# Antibody Fv variants against Staphylococcus aureus IsdH

The target was the NEAT domain of iron-regulated surface determinant protein H (IsdH) from Staphylococcus aureus.

Target sequence: TADNWRPIDFQMKNDKGERQFYHYASTVEPATVIFTKTGPIIELGLKTASTWKKFEVYEGDKKLPVELVSYDSDKDYAYIRFPVSNGTREVKIVSSIEYGENIHEDYDYTLMVFAQPITNNPDDYVD

Starting Fv, with heavy chain (HC) and light chain (LC) each numbered sequentially: VH: QVQLQESGPGLVKPSETLSLTCTVSGFDMVFDLFHWVRQAPGKGLEWLGVITGSGNPEYNTPFTSRLTISVDTSKNQFSLKLSSVTAADTAVYYCARGFLYVPEHWGQGTLVTVSS VL: EIVLTQSPDFQSVTPKEKVTITCRASQSVSNRLHWYQQKPDQSPKLLIKHATTRESGIPSRFSGSGSGTDFTLTINSLEAEDAATYYCQQGHSIPLTFGQGTKLEIK

Predicted structure:
């Protein structure tokens, strides 16, 4: 059920270490996590979803399996999920934006840096 | 070249379940959605529903009680089951995929006839 | 449910003439209006997405315009191969809907 999802806090930084306000402002607050026997799963809402042509998430060099869970067309919000390792502190986002016929990539990547490590609690596990 | 192919029986008896599959090239495009659309002979296009690569469907309102759309990623397929069919369900059934709510690439279609 | 009403239902046209087809939505769909061509016994083919963006491989004689509720597909110099039924489709709200179609024939 949805009752085991917990909010998480994070910041976004670009590949130059600068705070990335656009990527942060383009997320639906709050991001949430659920803990499973195979590890934590993050759910993230993306605003202006129709502009995101590529959205890949990495933990170090490992590309994470990102799944689209739902799309709210009235708001243009897309909700995605991806698993992370127990204790992870950040993930790397590689994305691109489409304006009309043009594709634009402002950065090589953006870091999603969690305010607290994403730490599993076995008592909170769901199937 | 994106390829989609519908498969399933062309003849279904009334009151039975219409079952179709669509073979796709993969589910690794995160924002691609997978649609079923049908077209009764001589009529226009009717959107039936859509599913994400992770298996989350949305259905057109008249079909919510009869229609199931599902994904099998291990087989690169998504499927349609429509229960309790009548002659009104006779149509060409198309599968399609595309970025969010734009069905960009379509299969060739398969005619399903509901007849005793 | 958003109803899309196309005009005309049918048009017989001489080659090289300019053809316009309209699609009117019962409520605003922003730019989430797409155009398809369907030839007999073929699947629909996407021509224009998001009201104005031509899909790759589509001839430049096809163009789209409009936003909100009123949309137009234009074929600037009709060719014989353009004889088909044309549909608009909105991607703004579930359920997704199509217009009733506009059939073009060549004289």
């Amino acid at each position: 059920t949805a009752d085991n999802w917990r909010p998480i806090d994070f910041q976004m930084k670009n590949d130059k270490g600068e705070r990335q306000f656009y990527h942060y402002a383009s997320t639906v607050e709050p991001a949430t996590v659920i803990f499973t026997k195979t590890g934590p799963i993050i759910e993230l809402g993306l605003k202006t979803a129709s502009t995101w042509k590529k959205f890949e998430v990495y933990e170090g060099d490992k590309k994470l399996p990102v799944e689209l869970v739902s799309y709210d067309s009235d708001k243009d919000y897309a909700y995605i999920r991806f698993p992370v390792s127990n204790g992870t502190r950040e993930v790397k986002i590689v994305s691109s934006i489409e304006y009309g016929e043009n594709i634009h990539e402002d950065y090589d990547y953006t870091l999603m840096v969690f305010a607290q490590p994403i730490t599993n609690n076995p008592d909170d596990y769901v199937d | 070249q994106v390829q989609l192919q519908e498969s399933g029986p062309g003849l279904v008896k009334p009151s039975e379940t219409l079952s179709l599959t669509c073979t796709v090239s993969g589910f690794d495009m995160v924002f691609d959605l997978f649609h079923w659309v049908r077209q009764a002979p001589g009529k226009g296009l009717e959107w039936l529903g859509v599913i994400t690569g992770s298996g989350n469907p949305e259905y057109n309102t008249p079909f919510t009680s009869r229609l199931t759309i599902s994904v099998d990623t291990s087989k690169n397929q998504f499927s349609l089951k429509l229960s309790s069919v009548t002659a009104a369900d006779t149509a060409v059934y198309y599968c399609a995929r595309g970025f969010l709510y734009v069905p960009e690439h379509w299969g060739q279609g398969t005619l399903v006839t509901v007849s005793s | 449910e958003i109803v899309l009403t196309q005009s005309p239902d049918f048009q017989s046209v001489t080659p090289k003439e300019k053809v316009t087809i309209t699609c009117r939505a019962s409520q605003s769909v922003s730019n989430r209006l797409h155009w398809y061509q369907q030839k007999p016994d073929q699947s629909p083919k996407l021509l224009i997405k998001h009201a104005t963006t031509r899909e790759s491989g589509i001839p430049s004689r096809f163009s789209g315009s409009g936003s909100g509720t009123d949309f137009t597909l234009t074929i600037n110099s009709l060719e014989a191969e353009d004889a088909a039924t044309y549909y608009c489709q909105q991607g703004h709200s579930i359920p997704l809907t199509f217009g009733q179609g506009t059939k073009l024939e060549i004289k």

All structures and binding effects were computed rather than measured, and may be mistaken.

## Step 1: HC valine 30 to phenylalanine, threonine 52 to methionine, leucine 100 to phenylalanine and tyrosine 101 to leucine

These edits were expected to make little difference, so the starting design remained the template. HC Met52 in CDR-H2 stretched along target residues Leu68 to Tyr71, and HC Phe100 in CDR-H3 reached target Ala78. Losses may have offset this packing: HC Leu101 no longer touched target Ser73, nor HC Phe99 target Trp52.

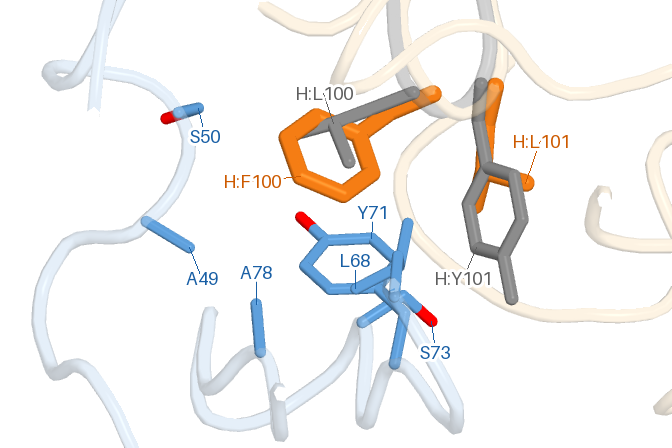
HC leucine 100 to phenylalanine and tyrosine 101 to leucine near target Tyr71 and Ala78, with old side chains gray, new ones orange and target residues blue. In every panel, a dashed line is a polar contact in that particular model; only those that persist from model to model count as bonds in the text.

## Step 2: HC methionine 29 to glutamate; LC glycine 91 to serine and histidine 92 to phenylalanine

Neither help nor harm was expected, and the template stayed. LC Phe92 in CDR-L3 kept the hydrogen bond to target Ser73, which used the binder's backbone and needed no histidine. LC Ser91 only grazed target Ser73, as HC Glu29 did target Lys53.

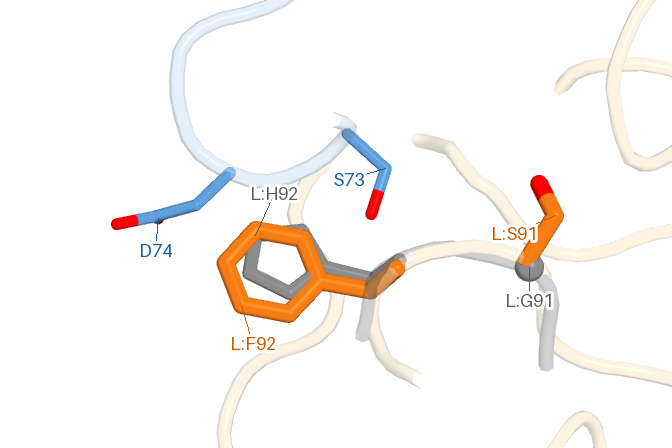
LC histidine 92 to phenylalanine and glycine 91 to serine beside target Ser73 and Asp74.

## Step 3: HC methionine 29 to serine, threonine 52 to serine and tyrosine 101 to leucine; LC histidine 92 to tyrosine

This set was expected to hurt greatly and was dropped. No reliable complex emerged. HC Thr52 had rested against target Leu68, and HC Tyr101 against target Tyr71 and Ser73, so shrinking both may have removed too much packing.

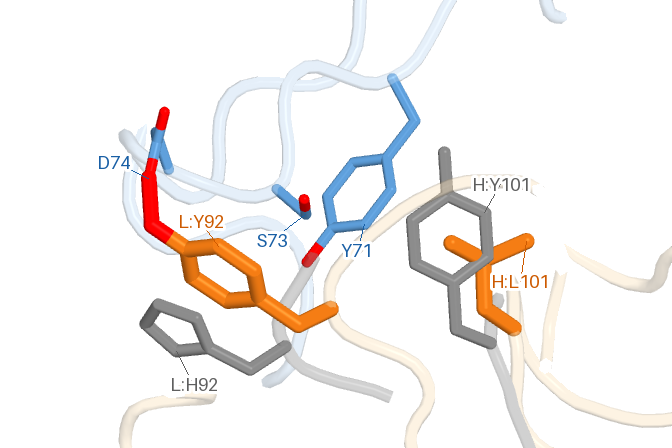
LC histidine 92 to tyrosine and HC tyrosine 101 to leucine near target Tyr71, Ser73 and Asp74.

## Step 4: HC phenylalanine 99 to asparagine; LC histidine 92 to phenylalanine

The pair was expected to hurt severely and was discarded. The binder's placement became uncertain. Since LC Phe92 had been tolerated in step 2, the likelier cause was losing the HC Phe99 ring, which had lain against target Ser50 and Trp52.

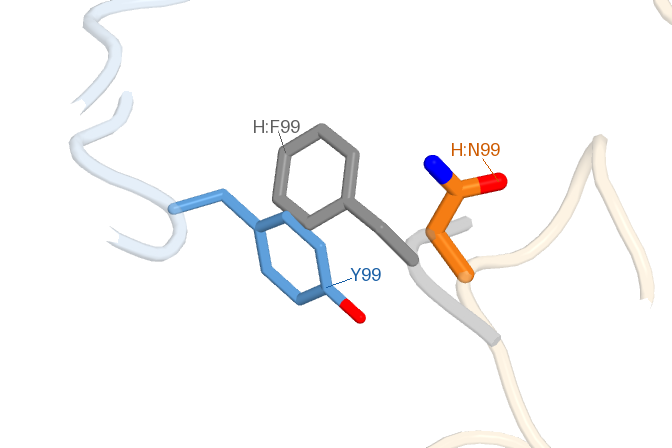
HC phenylalanine 99 to asparagine near target Tyr99, with the old binder laid onto the new pose.

## Step 5: HC asparagine 56 to arginine and glutamate 104 to aspartate; LC histidine 92 to lysine

The expected effect was neutral, leaving the template unchanged. HC Arg56 formed a salt bridge with target Glu67, and LC Lys92 with target Asp74. Possibly cancelling these, the arginine sat near the like-charged target Arg81 and gave up asparagine's hydrogen bond to the target Val69 backbone. HC position 104 had no steady contact either way.

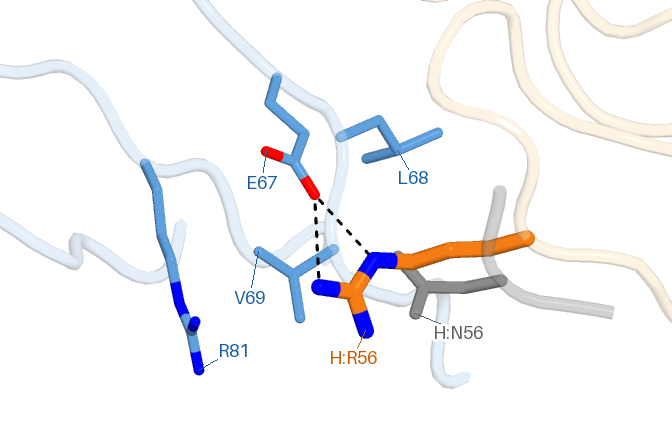
HC asparagine 56 to arginine among target Glu67, Val69 and Arg81.

## Step 6: HC phenylalanine 99 to tyrosine; LC histidine 92 to lysine

With some doubt, these edits were expected to hurt, and neither was kept. HC Tyr99 hydrogen-bonded to the backbones of target Ala49 and Trp52, but HC Phe31 lost target Trp52 and HC Leu100 lost target Ser50. Making room for the hydroxyl may have disturbed neighbouring packing.

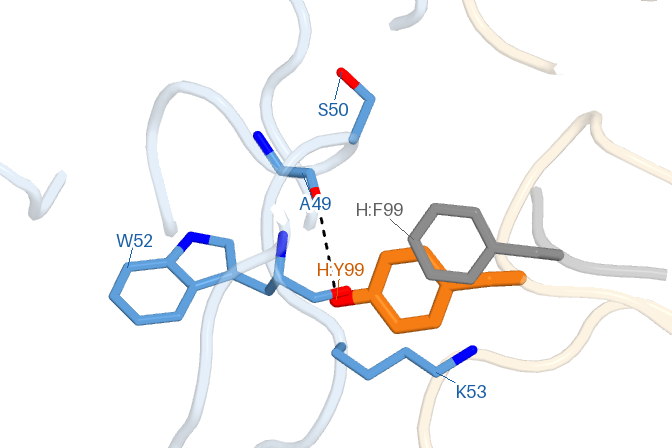
HC phenylalanine 99 to tyrosine beside target Ala49, Ser50 and Trp52.

## Step 7: HC aspartate 32 to glutamine and tyrosine 101 to leucine; LC arginine 32 to phenylalanine

This combination was tentatively expected to hurt and was set aside. In CDR-L1, LC Phe32 traded a salt bridge with target Asp76 for contact with target Ser50, perhaps a poor exchange beside an acidic residue. HC Leu101 lost target Ser73, and HC Gln32 merely brushed target Leu68.

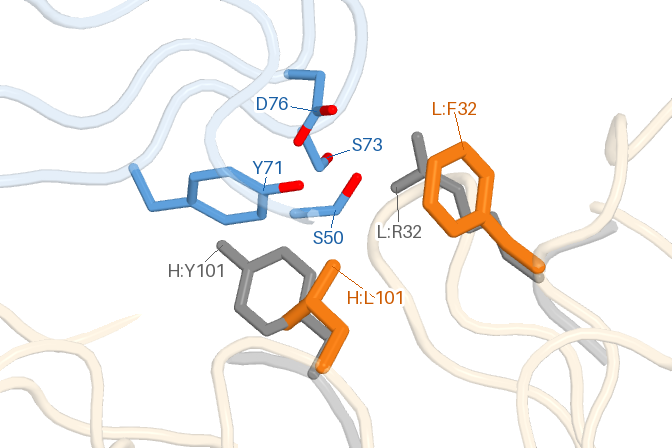
LC arginine 32 to phenylalanine and HC tyrosine 101 to leucine near target Ser50, Tyr71 and Asp76.

## Step 8: HC methionine 29 to glutamate; LC arginine 32 to lysine

Together these were expected to help, and both entered the template. The contacts did not explain why. HC position 29 had no steady partner before or after, and LC Lys32 replaced the salt bridge to target Asp76 with only glancing contact.

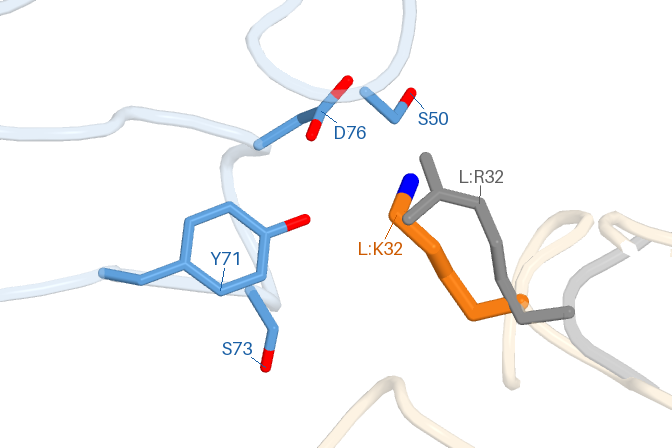
LC arginine 32 to lysine near target Tyr71, Ser73 and Asp76.

## Step 9: HC phenylalanine 31 to lysine, leucine 33 to arginine and tyrosine 101 to leucine

Expected to hurt badly, this variant was rejected. It had no dependable pose. In CDR-H1, HC Phe31 had nestled among target Leu46, Trp52, Phe55, Leu68 and Ala78, with HC Leu33 also against target Leu68. Charges are costly to bury and probably suited this hydrophobic patch poorly.

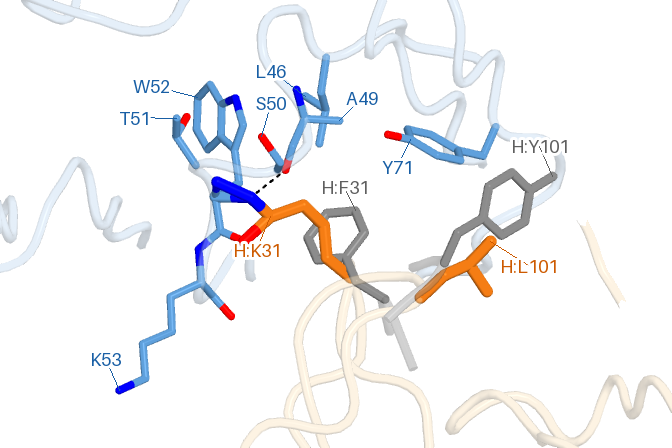
HC phenylalanine 31 to lysine and tyrosine 101 to leucine with target Leu46, Trp52 and Tyr71.

## Step 10: HC asparagine 56 to valine and leucine 100 to tryptophan; LC lysine 32 to phenylalanine and histidine 92 to serine

The edits were expected to hurt greatly, so the template held. The complex could not be modelled with confidence. Tryptophan may have crowded the place of HC Leu100 against target Ala49 and Tyr71, and valine lacked the hydrogen-bonding side chain of HC Asn56, but no cause was isolated.

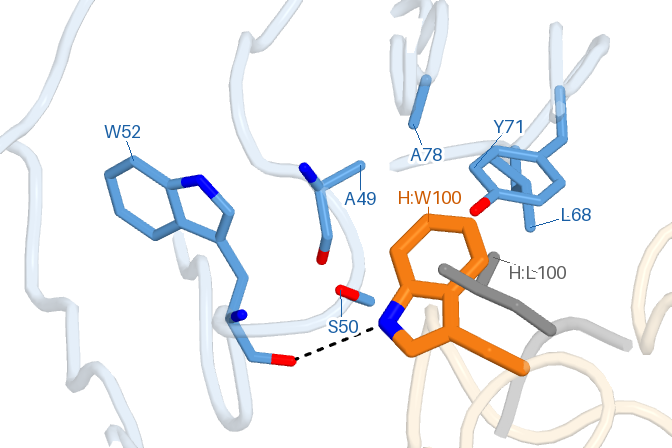
HC leucine 100 to tryptophan near target Ala49, Trp52 and Tyr71.

## Step 11: HC valine 30 to aspartate and leucine 100 to isoleucine; LC lysine 32 to isoleucine and histidine 50 to leucine

This group was also expected to hurt severely and was dropped. Its pose was unreliable. The replaced LC residues had made only faint contacts, so suspicion fell on putting a charge where HC Val30 met the hydrophobic target Val66, or on altered branching at HC position 100.

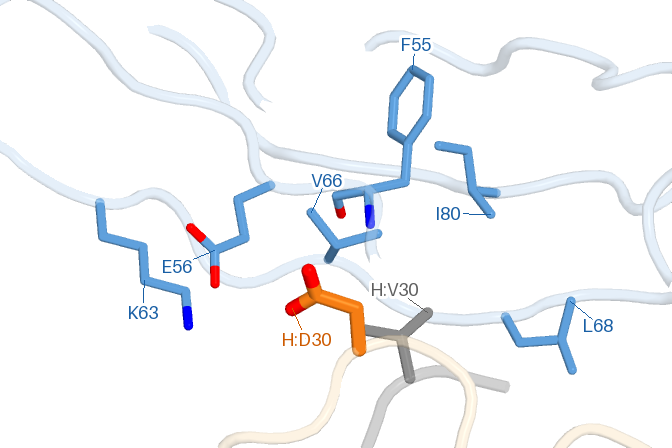
HC valine 30 to aspartate near target Phe55, Val66 and Leu68.

## Step 12: HC phenylalanine 99 to histidine; LC lysine 32 to arginine and histidine 92 to lysine

These edits were expected to help greatly, and all were carried forward. HC His99 stayed against target Ser50 and hydrogen-bonded to the target Trp52 backbone. Tyrosine had made such a bond too, so histidine's smaller ring may have mattered.

The restored LC Arg32 formed a salt bridge with target Asp76 and hydrogen bonds to target Tyr71 and Ser73, while LC Lys92 paired with target Asp74. Positive charges plausibly suited these aspartates. Both residues had been present in steps 5 and 6 without a gain, however, and no edit could be credited alone.

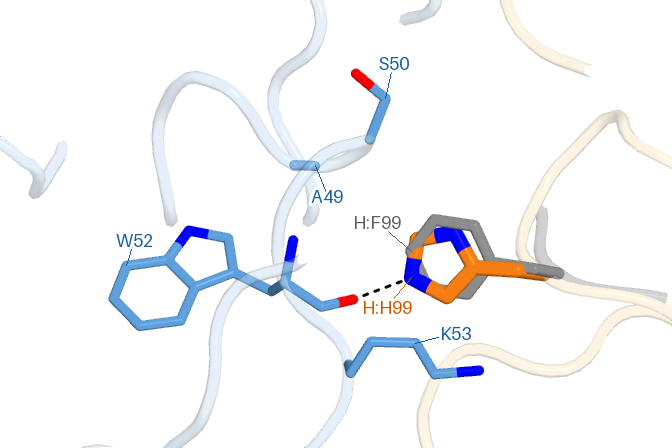
HC phenylalanine 99 to histidine beside target Ser50 and Trp52.

## Step 13: HC phenylalanine 34 to tyrosine, glycine 53 to arginine and asparagine 56 to arginine; LC arginine 32 to lysine

The set was expected to help slightly and became the template. Where glycine had made no steady contact, HC Arg53 in CDR-H2 formed a salt bridge with target Glu67 and a hydrogen bond to the target Val66 backbone. HC Tyr34 had no steady partner.

Other changes may have limited the gain. HC Arg56 lay against target Val69 but near target Arg81, LC Lys32 kept the bridge to target Asp76 without arginine's hydrogen bonds, and LC Lys92 lost its salt bridge.

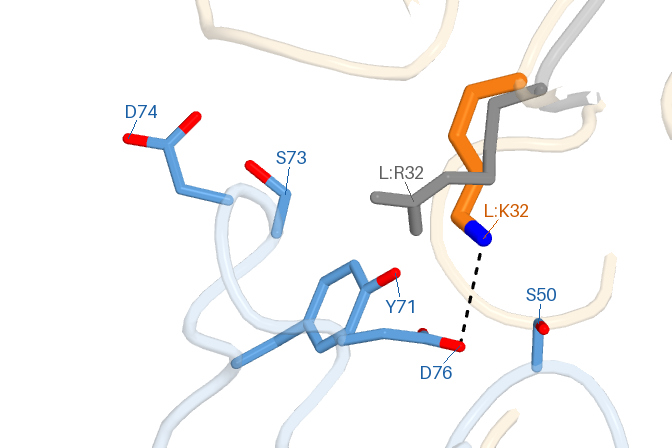
LC arginine 32 to lysine with target Tyr71, Ser73, Asp74 and Asp76.

## Step 14: HC glutamate 29 to aspartate and valine 30 to lysine

This pair was expected to hurt substantially and was not adopted. HC Asp29 skimmed target Lys53 just as glutamate had. HC Lys30 still touched target Val66 but approached target Lys63, and HC Phe31 lost target Trp52. Repulsion and disturbed packing were plausible causes.

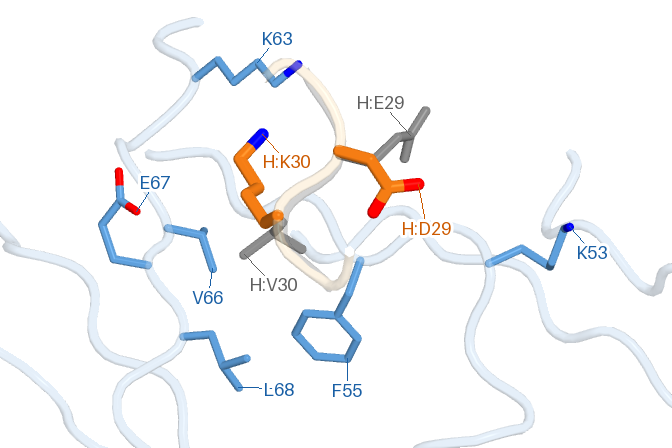
HC valine 30 to lysine and glutamate 29 to aspartate near target Lys53, Lys63 and Val66.

## Step 15: HC tyrosine 101 to tryptophan; LC lysine 49 to arginine, glycine 91 to leucine and lysine 92 to threonine

The template stayed, as these edits were expected to hurt greatly. HC Trp101 kept target Tyr71 but lost target Ser73, and LC Thr92 scarcely reached target Ser73 and Asp74. Salt bridges also vanished between LC framework position 49 and target Glu98, and between HC Arg53 and target Glu67. These scattered losses may have added up.

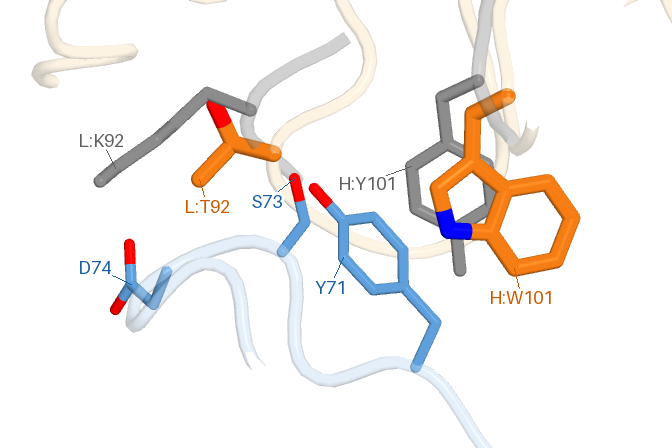
HC tyrosine 101 to tryptophan and LC lysine 92 to threonine beside target Tyr71, Ser73 and Asp74.

## Step 16: HC valine 30 to methionine and phenylalanine 31 to leucine; LC lysine 49 to tyrosine

This variant was expected to hurt and was discarded. HC Leu31 touched target Trp52 and Leu68 but lost target Leu46, Phe55, Ala78 and Ile80. Broader packing by HC Met30 and a hydrogen bond from LC Tyr49 to target Glu98 apparently could not make up for the missing ring.

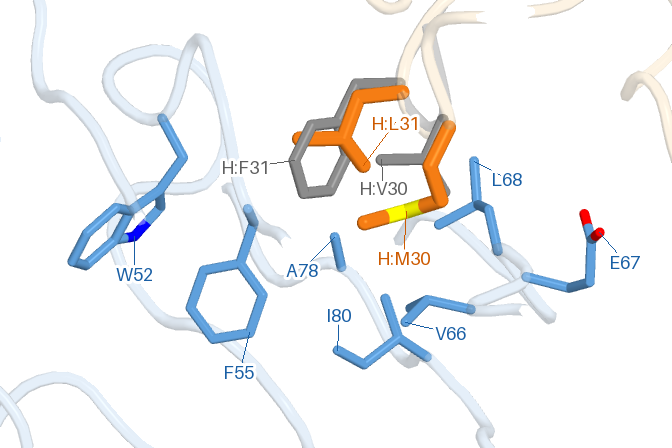
HC phenylalanine 31 to leucine and valine 30 to methionine among target Trp52, Phe55, Leu68 and Ile80.

## Step 17: HC arginine 53 to lysine; LC lysine 92 to phenylalanine

Neither edit was kept, because together they were expected to hurt. HC Lys53 lost the salt bridge to target Glu67 and the hydrogen bond to target Val66, suggesting that arginine's reach and branched tip mattered beyond its charge. LC Phe92 also gave up a hydrogen bond to the target Asp74 backbone.

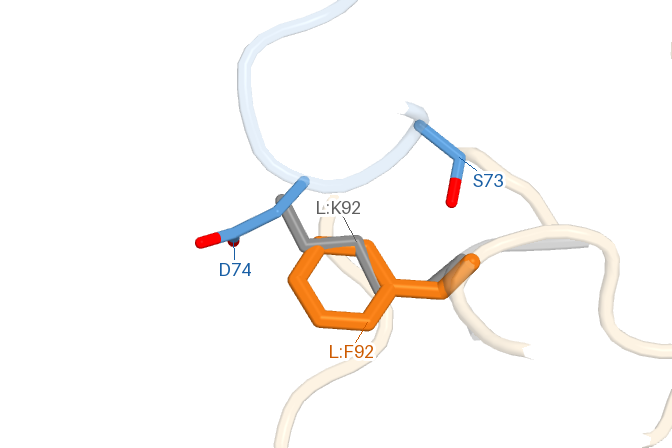
LC lysine 92 to phenylalanine beside target Ser73 and Asp74.

## Step 18: HC histidine 99 to phenylalanine; LC glycine 91 to tyrosine

The edits were expected to hurt, and the template stood. HC Phe99 could not keep histidine's hydrogen bond to target Trp52. The LC Tyr91 backbone bonded to target Ser73, but LC Lys32 lost its salt bridge, and HC Phe31 lost target Leu46 and Trp52. Either edit could have contributed.

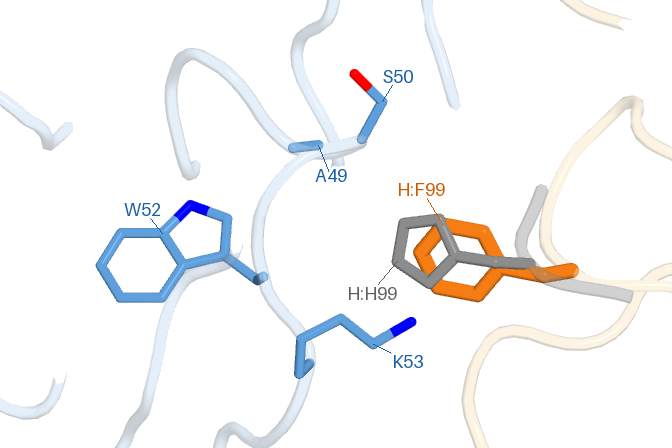
HC histidine 99 to phenylalanine beside target Ser50 and Trp52.

## The final design and what the predictions favored

The best design was the template from step 13, predicted to bind far better than the start. It differed by HC Glu29, Tyr34, Arg53, Arg56 and His99, and LC Lys32 and Lys92.

Final sequence: VH: QVQLQESGPGLVKPSETLSLTCTVSGFDEVFDLYHWVRQAPGKGLEWLGVITRSGRPEYNTPFTSRLTISVDTSKNQFSLKLSSVTAADTAVYYCARGHLYVPEHWGQGTLVTVSS VL: EIVLTQSPDFQSVTPKEKVTITCRASQSVSNKLHWYQQKPDQSPKLLIKHATTRESGIPSRFSGSGSGTDFTLTINSLEAEDAATYYCQQGKSIPLTFGQGTKLEIK

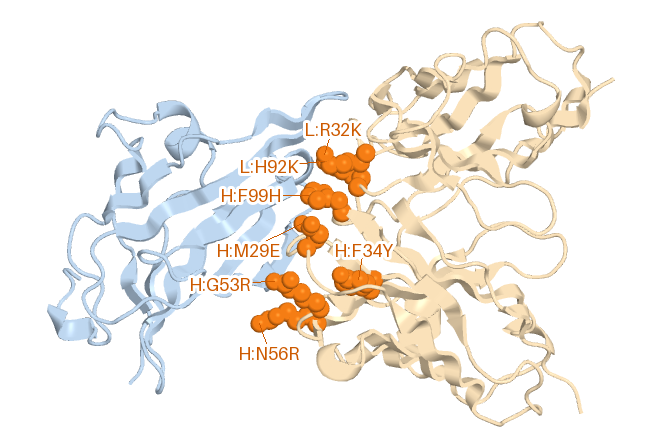
The final complex, with the target pale blue, the binder pale orange and side chains that differ from the start as orange spheres.

Because edits came in groups, each preference was an inference. The predictions favored a hydrophobic centre, with the HC Phe31 ring among target Leu46, Trp52 and Phe55, HC Val30 on target Val66, and HC Leu100 and Tyr101 against target Tyr71. At HC position 99 they favored a compact ring able to hydrogen-bond to the target Trp52 backbone.

Around that centre, they favored positive side chains facing the target's acidic residues: HC Arg53 at Glu67, lysine or arginine at LC position 32 by Asp76, and LC Lys92 near Asp74. LC Lys49 and Arg54 added salt bridges to target Glu98 and Glu101. The predictions went against variants with a charge at HC position 30 or 31, leucine in place of HC Phe31, lysine in place of HC Arg53, or asparagine and probably tyrosine at HC position 99.